# Reading a minibinder's interface with a PaaI family thioesterase

The target is a PaaI family thioesterase from Microbacteriaceae, and the sequence shown may cover just one domain. The binder is a 73-residue protein with three helices.

Target sequence: MTGTRLRPMRQDHDLEVLLRTPIHEHMGLREAEPGNPDAGLMLVCERPIANNSLMLHGGMIATSIDCAAAYAMFPTLSDDEVIMTSSLSISYMRPVPIGSEVRIRAEIVRRGRNTAFLTVTVRVGEKLIATAQIVKSIVHLDED

Starting binder: MSAREKAEEAAWDIHDNPRTLEQFKKDLKEFTKLAYEAENELRKERGIKEKVTITEEEAEELAERIAKGPSFY

Predicted complex (target, then binder):
Amino acid sequence: MTGTRLRPMRQDHDLEVLLRTPIHEHMGLREAEPGNPDAGLMLVCERPIANNSLMLHGGMIATSIDCAAAYAMFPTLSDDEVIMTSSLSISYMRPVPIGSEVRIRAEIVRRGRNTAFLTVTVRVGEKLIATAQIVKSIVHLDED
Amino acid sequence: MSAREKAEEAAWDIHDNPRTLEQFKKDLKEFTKLAYEAENELRKERGIKEKVTITEEEAEELAERIAKGPSFY
Repeated sequence: MTGTRLRPMRQDHDLEVLLRTPIHEHMGLREAEPGNPDAGLMLVCERPIANNSLMLHGGMIATSIDCAAAYAMFPTLSDDEVIMTSSLSISYMRPVPIGSEVRIRAEIVRRGRNTAFLTVTVRVGEKLIATAQIVKSIVHLDED
Repeated sequence: MSAREKAEEAAWDIHDNPRTLEQFKKDLKEFTKLAYEAENELRKERGIKEKVTITEEEAEELAERIAKGPSFY
């Protein structure tokens, strides 16, 4: 097969940086299926990330969405590319109580040279918790 | 059967369906107890022996507080 090779070392490094970020560790954010970027990320709603009503804080949902979008981009990035979030729009639809397992899956709708557009879904089982639209900027680093 | 599934159903029912203030408080009290049970379910799965507990009086007090300013997100 004469296709594009994946870049495991870059992708593994990007994932390590993402998951070892203190706030992401605090949230318990992790791969939904280790080694399968298409499955997205997951977390379990635990008390430290719940709001005063014992439901997953909307800010934690927002953070997980942003992370899932970055995660979906990792396999597509060249060594000279870095990403940052330009915009994020969230529609919250259902609450998540303590104990529930949340899955966050992003899909690249379009990727150009400098900009990527993604959609994100957040689910508990089959139930839709939130949807989002996100725009990532792609910055190109200087060559040698 | 699982406490987490019961807590999910309770939370979604409270979120989606109209009810009187008195029923709202009552349902929040039951939800609170389910949320504590769901946390203990997680602790058991992780080998954590220490449980979190809530009395009927504590659940009622927490439900009253939540009812004054509920946050679904």

The site centres on two stretches of the target, mostly loop, from Glu46 to His57 and from Met93 to Ile98, with neighbouring strands supplying Val44, Gly99, Ser100, Val124 and Lys127.

All structures and binding outcomes here are computed predictions, not measurements. Each trial mutates the binder and is compared with the parent sequence, the best design up to that point.

## Trial 1

Glu8, in the binder's first helix, touches target Pro97 and hydrogen-bonds to target Ser100. Is mutating glutamate 8 to tyrosine predicted to enhance binding?

Prediction: No, it reduces binding. The ring reaches target Pro97 and Val124 but gives up Ser100, and binder Trp12 loses Val124. The bulkier side chain probably crowds its neighbour while sacrificing a hydrogen bond.

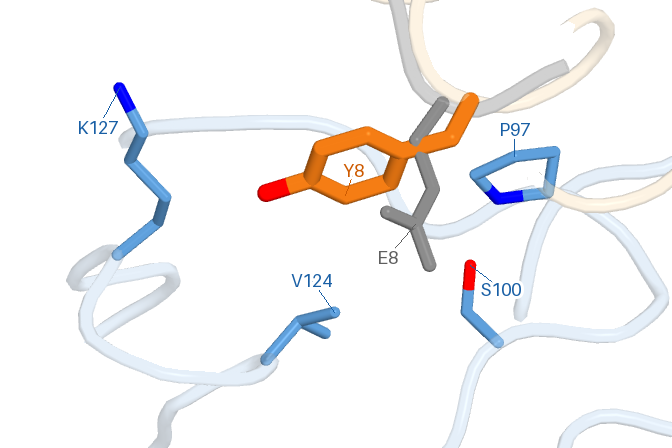
Glutamate 8 to tyrosine near target Pro97, Ser100 and Val124, with the old side chain gray, the new one orange and target residues blue. In every panel, a dashed line is a polar contact in that particular model; the text follows the consensus of the predictions, so the two can differ.

## Trial 2

Binder Ser71, in the tail, hydrogen-bonds through its backbone to target Asn51 and Ser53. Does serine 71 to aspartate disrupt the modelled association?

Prediction: No, association is about the same, and the parent sequence stays. Aspartate adds contact with Asn51 and keeps both bonds, which plausibly depend little on the side chain.

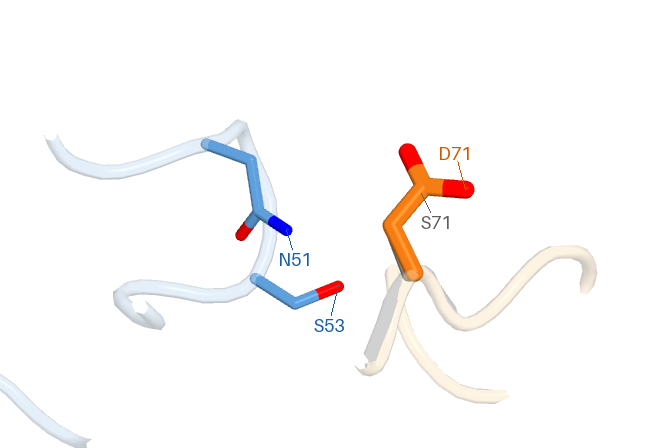
Serine 71 to aspartate beside target Asn51 and Ser53.

## Trial 3

Binder Arg46, in the second helix, forms a salt bridge with target Glu46, while binder Phe72 rests against target Met55 and Pro95. With arginine 46 to glutamate and phenylalanine 72 to leucine, is predicted binding tighter?

Prediction: No, it is far weaker, and no reliable bound arrangement emerges. Setting two acids face to face could be responsible, as could removing the aromatic ring.

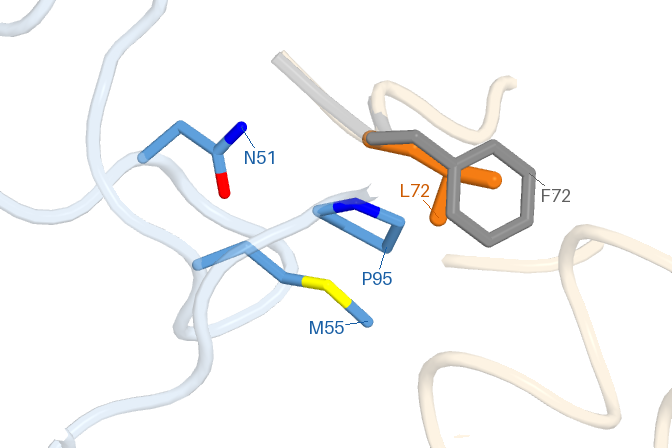
Phenylalanine 72 to leucine near target Met55 and Pro95.

## Trial 4

Binder Phe31, in the second helix, contacts target Leu54, Met55 and Pro97, and binder Arg46 pairs with target Glu46. True or false: phenylalanine 31 to tryptophan plus arginine 46 to glutamine leaves predicted binding about equal?

Prediction: False; the variant binds worse. Tryptophan also reaches target Ser53, but binder Ala11 and Ala35 lose target Pro97 and Leu54, respectively. Glutamine reduces the salt bridge to a hydrogen bond. Either crowding or lost charge may explain the decline.

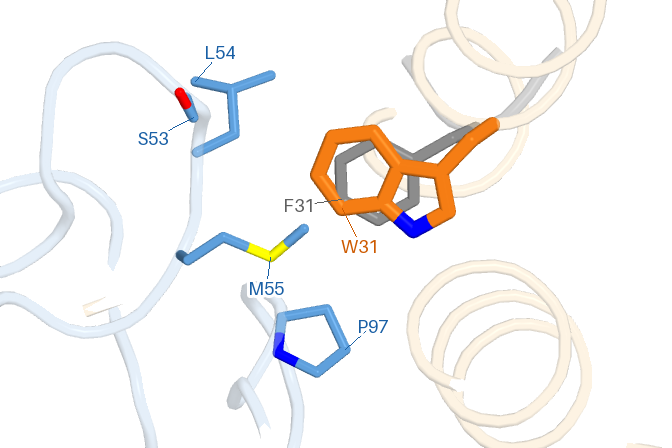
Phenylalanine 31 to tryptophan among target Ser53, Leu54, Met55 and Pro97.

## Trial 5

Binder Trp12, in the first helix, touches target Arg94, Pro95, Val124 and Lys127 and hydrogen-bonds to Pro95's backbone. Binder Phe31 covers target Leu54, Met55 and Pro97. Before anyone orders tryptophan 12 to tyrosine with phenylalanine 31 to arginine, is the pair expected to hurt binding?

Prediction: Yes, binding suffers badly, and the complex cannot be modelled with confidence. Tyrosine may not reproduce tryptophan's fit, and arginine brings charge to a nonpolar patch.

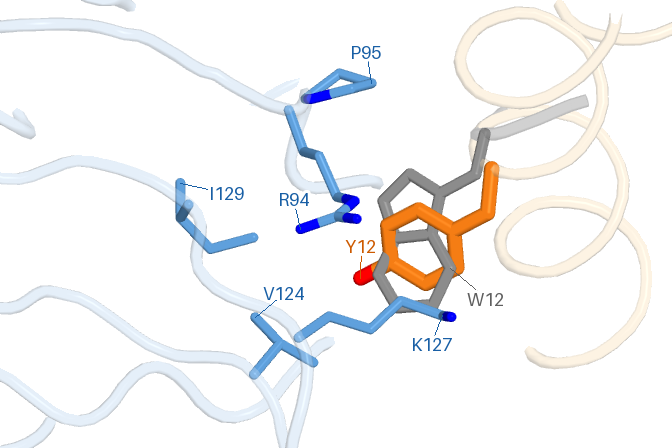
Tryptophan 12 to tyrosine near target Arg94, Pro95, Val124 and Lys127.

## Trial 6

Binder Phe31 sits on that nonpolar patch, while Arg65, in the binder's third helix, only grazes target Asn52. Do phenylalanine 31 to methionine and arginine 65 to histidine enhance predicted binding?

Prediction: No, they greatly reduce it, leaving the binder's placement uncertain. With both changed together, neither can be singled out.

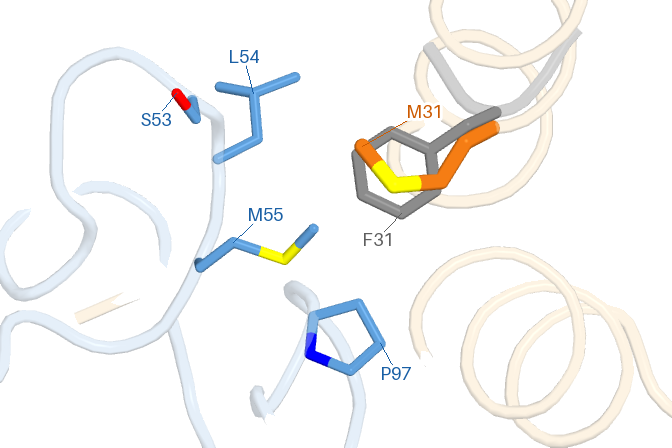
Phenylalanine 31 to methionine near target Leu54, Met55 and Pro97.

## Trial 7

Binder Glu8 contacts target Pro97 and Ser100, and Val52, in a binder loop, brushes target Arg47. Do glutamate 8 to glutamine and valine 52 to proline disrupt the modelled association?

Prediction: No, association is promoted, and this becomes the parent sequence. Glutamine keeps both contacts, including the Ser100 hydrogen bond, while proline has no lasting target contact. Shedding a charge or stiffening the loop might help, but the two effects are not separated.

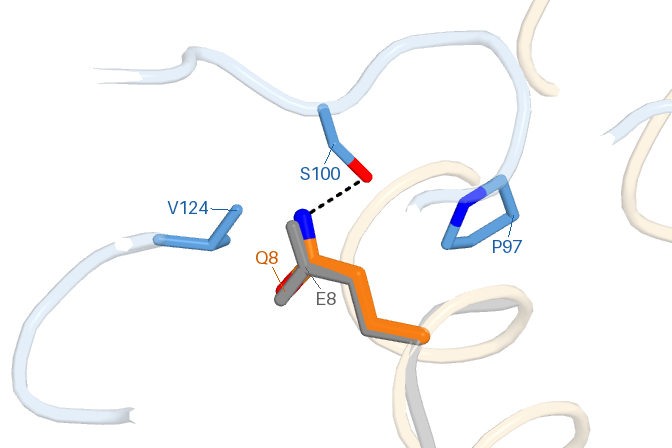
Glutamate 8 to glutamine beside target Pro97 and Ser100.

## Trial 8

Binder Arg46 bridges to target Glu46, and binder Phe72 leans on target Met55 and Pro95. Does combining arginine 46 to leucine with phenylalanine 72 to methionine give tighter predicted binding?

Prediction: No, binding is much weaker. Methionine retains both partners, but leucine hardly reaches the target's glutamate. The lost salt bridge is a likely contributor, though methionine may also fit less well than a ring.

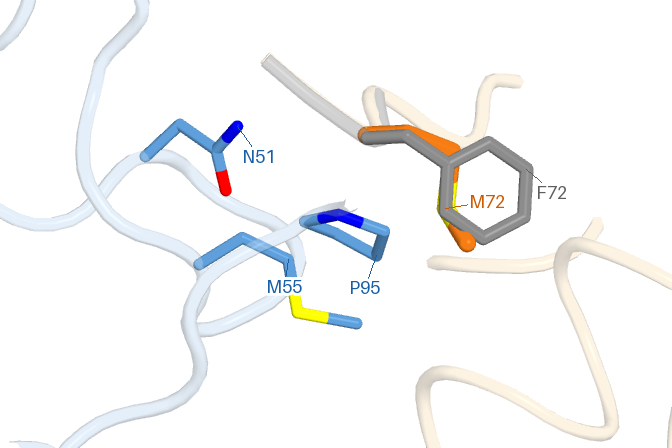
Phenylalanine 72 to methionine near target Met55 and Pro95.

## Trial 9

Binder Gln8 touches target Pro97 and Ser100, and Leu42, in the binder's second helix, touches target Val44 and Gly99. True or false: glutamine 8 to histidine with leucine 42 to glutamine leaves predicted binding about equal?

Prediction: False; the variant binds worse. Histidine still hydrogen-bonds to Ser100, and Gln42 adds a bond to Gly99's backbone. However, binder Trp12 loses target Val124, and binder Glu39 approaches the like-charged target Glu46. These costs may outweigh the extra bond.

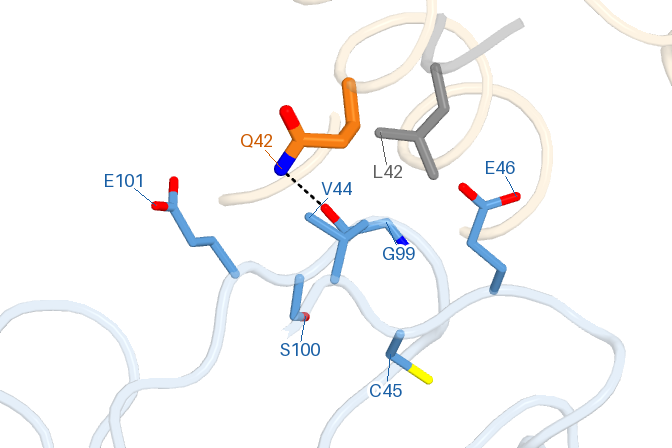
Leucine 42 to glutamine near target Val44, Glu46 and Gly99.

## Trial 10

Arg4, in the binder's first helix, contacts target Gly99, while binder Leu42 meets both Gly99 and target Val44. Should someone ordering arginine 4 to leucine with leucine 42 to threonine expect binding to suffer?

Prediction: Yes, it suffers. Both new residues touch Gly99, but threonine misses Val44, and binder Ala7 loses target Pro97. Threonine may be too short, although the effect of Leu4 is unresolved.

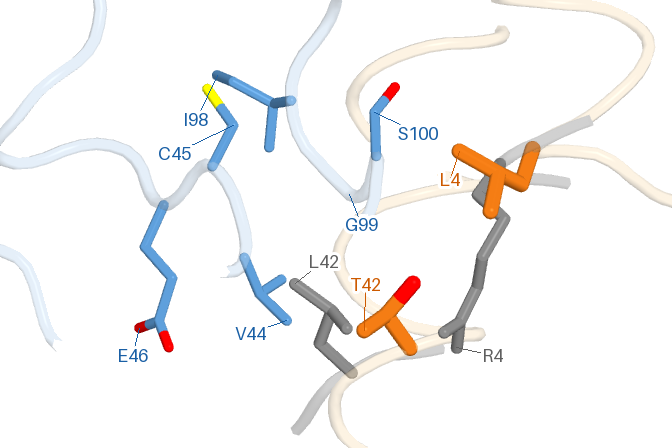
Leucine 42 to threonine and arginine 4 to leucine near target Val44 and Gly99.

## Trial 11

Binder Trp12 and Phe72 both contact target Pro95, with Trp12 also bonding to its backbone. Do tryptophan 12 to tyrosine and phenylalanine 72 to leucine enhance predicted binding?

Prediction: No, they sharply reduce it, and no dependable complex forms in the model. Shrinking two side chains around one proline plausibly undermines this part of the interface.

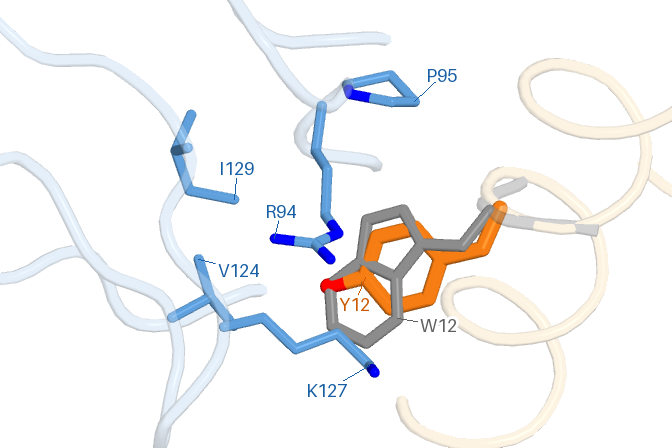
Tryptophan 12 to tyrosine near target Arg94, Pro95, Val124 and Lys127.

## Trial 12

Thr32, in the binder's second helix, just reaches target Leu54, and binder Ser71 makes backbone bonds to target Asn51 and Ser53. Do threonine 32 to isoleucine and serine 71 to aspartate disrupt the modelled association?

Prediction: No, association is essentially unaffected, so neither is kept. Isoleucine settles against Leu54 and the backbone bonds persist. The added nonpolar contact is apparently insufficient here.

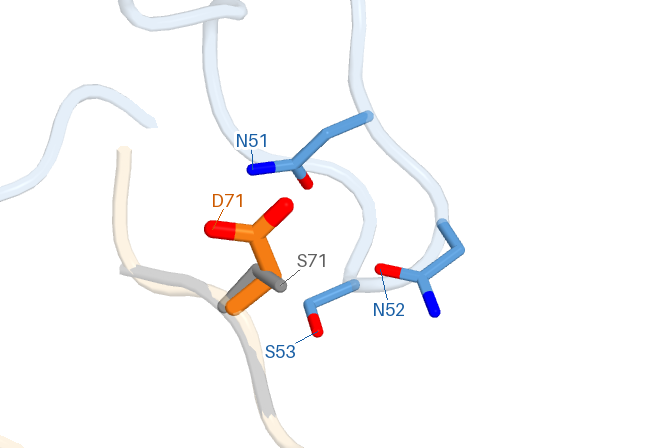
Serine 71 to aspartate beside target Asn51, Asn52 and Ser53.

## Trial 13

Binder Thr32 skims target Leu54, while Ala35, one helical turn along, rests on it. With threonine 32 to isoleucine and alanine 35 to valine, is predicted binding tighter?

Prediction: Yes, it is tighter, and both join the parent sequence. Both touch Leu54, and valine also reaches target Ile98, probably filling nonpolar space better, although binder Phe31 and Tyr36 lose Leu54. Trial 12 hints that valine matters, but it is not tested alone.

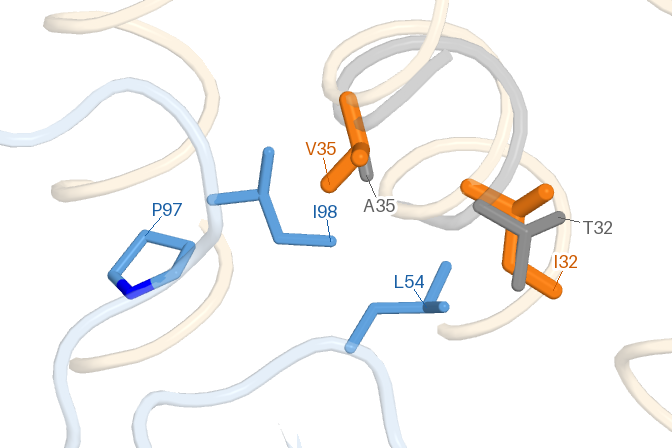
Alanine 35 to valine and threonine 32 to isoleucine near target Leu54 and Ile98.

## Trial 14

Binder Gln8 now touches target Pro97 and Val124 and hydrogen-bonds to target Ser100. True or false: glutamine 8 to tyrosine leaves predicted binding about equal?

Prediction: False; the variant binds far worse. Tyrosine keeps the nonpolar contacts but loses the hydrogen bond, and binder Ala7 loses Pro97. As in trial 1, the ring seems ill suited to this spot.

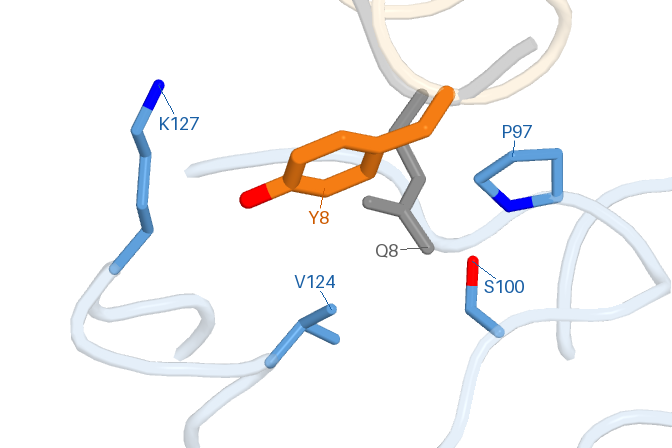
Glutamine 8 to tyrosine near target Pro97, Ser100 and Val124.

## Trial 15

Thr20, in the loop after the binder's first helix, has no consistent target contact. Before threonine 20 to proline goes on an order sheet, is it expected to hurt binding?

Prediction: No, it helps, and the mutation is carried forward. Proline makes no consistent contact either, so the interface does not explain the gain. It may steady the binder's fold.

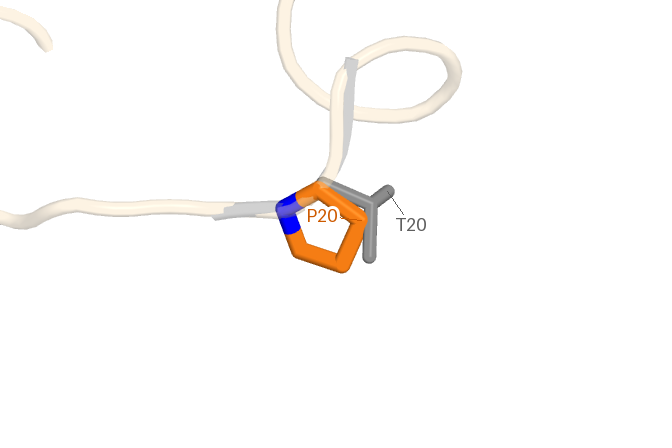
Threonine 20 to proline, with no target residue close enough to draw.

## Trial 16

Binder Phe31 now contacts target Met55 and Pro97. Does phenylalanine 31 to methionine enhance predicted binding?

Prediction: No, binding is about the same, and phenylalanine stays. Methionine keeps only Met55, yet its nonpolar chain seems adequate. Trial 6's decline may therefore reflect His65 or the earlier parent sequence.

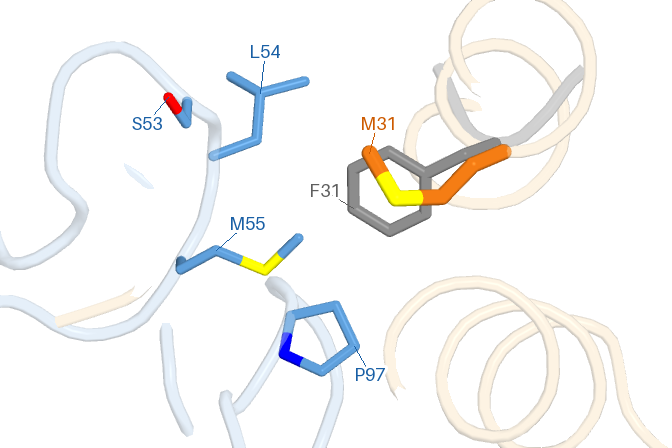
Phenylalanine 31 to methionine near target Met55 and Pro97.

## Trial 17

Binder Arg4 now only grazes target Gly99, and Leu62, in the binder's third helix, grazes target Leu54. Do arginine 4 to isoleucine and leucine 62 to lysine disrupt the modelled association?

Prediction: No, association is largely unaffected, and the parent sequence stands. Isoleucine lies against Gly99, while lysine nears the like-charged target Arg47. The effects may be small or may cancel.

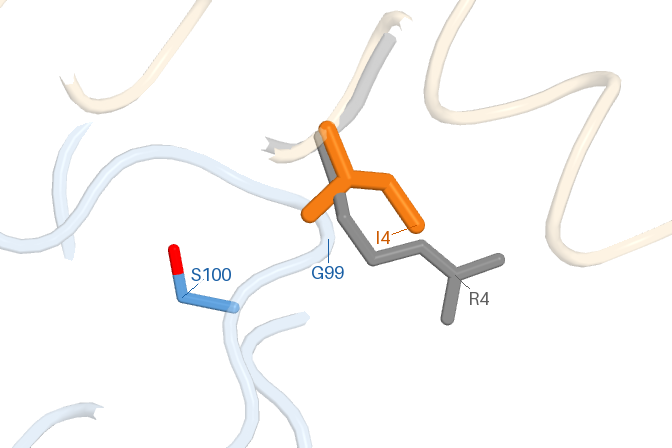
Arginine 4 to isoleucine near target Gly99 and Ser100.

## Trial 18

Binder Trp12 spans target Arg94, Pro95, Val124 and Lys127, while Pro70, in the binder's tail, brushes target Ser53. Do tryptophan 12 to methionine and proline 70 to methionine give tighter predicted binding?

Prediction: No, binding is weaker. Met70 gains fuller contact with Ser53, but Met12 loses Val124 and Pro95, backbone bond included. Losing tryptophan's broad, hydrogen-bonding ring is a plausible cause, though the tail may also loosen.

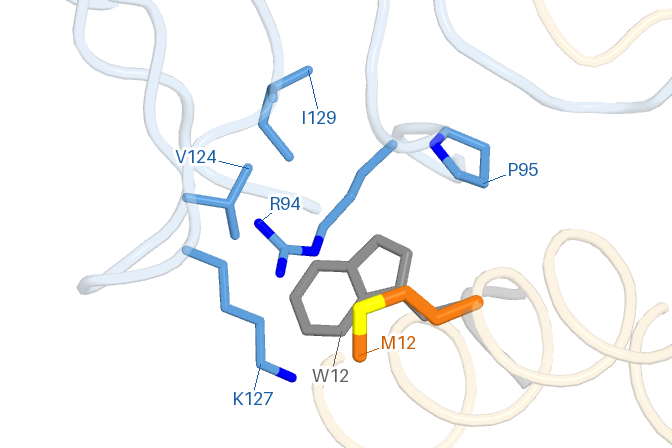
Tryptophan 12 to methionine near target Arg94, Pro95, Val124 and Lys127.

## Trial 19

Ile66, in the binder's third helix, presses against target Ser53. True or false: isoleucine 66 to serine leaves predicted binding about equal?

Prediction: False; the variant binds worse. Serine hydrogen-bonds to Ser53, but this apparently cannot replace isoleucine's bulk.

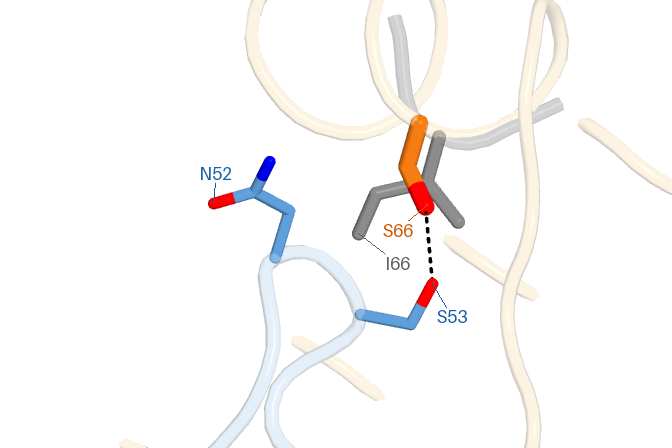
Isoleucine 66 to serine beside target Asn52 and Ser53.

## What does this target want from a binder?

The best design comes from trial 15 and carries Gln8, Pro20, Ile32, Val35 and Pro52. Its interface is confidently modelled, and its predicted binding is far better than the starting binder's.

Final binder: MSAREKAQEAAWDIHDNPRPLEQFKKDLKEFIKLVYEAENELRKERGIKEKPTITEEEAEELAERIAKGPSFY

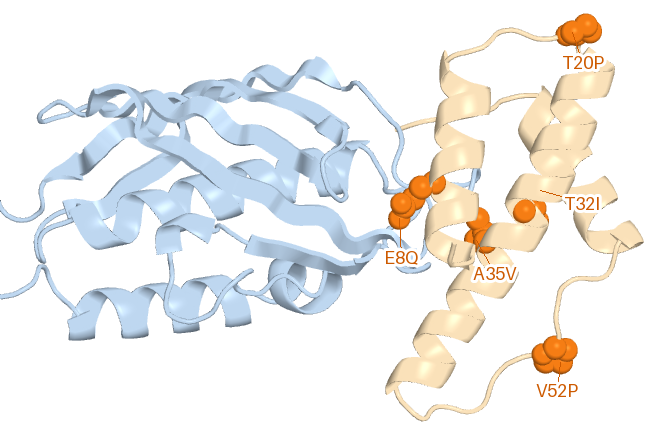
The final complex, with the target pale blue, the binder pale orange and side chains differing from the start as orange spheres.

The predictions favor nonpolar cover over target Leu54, Met55, Pro95, Pro97 and Ile98. On the binder, that means aromatic Trp12 and Phe72, phenylalanine or methionine at 31, and branched Ile32 and Val35. Leu42 against target Val44 and Ile66 against target Ser53 extend the contact.

Polar groups in the favored design have specific partners: binder Gln8 with target Ser100, binder Glu39 and Tyr36 with target Arg47, and binder Arg46 with target Glu46. The binder's Ser71 and Tyr73 fasten its tail largely through backbone hydrogen bonds, and position 71 tolerates aspartate. Loop prolines at binder positions 20 and 52 accompany predicted gains without steady target contact.

The predictions argue against tyrosine at binder position 8 and serine at 66. On the less certain evidence of paired mutations, they also discourage replacing the binder's Trp12, Arg46 or Phe72, putting arginine or tryptophan at 31, or making position 42 polar.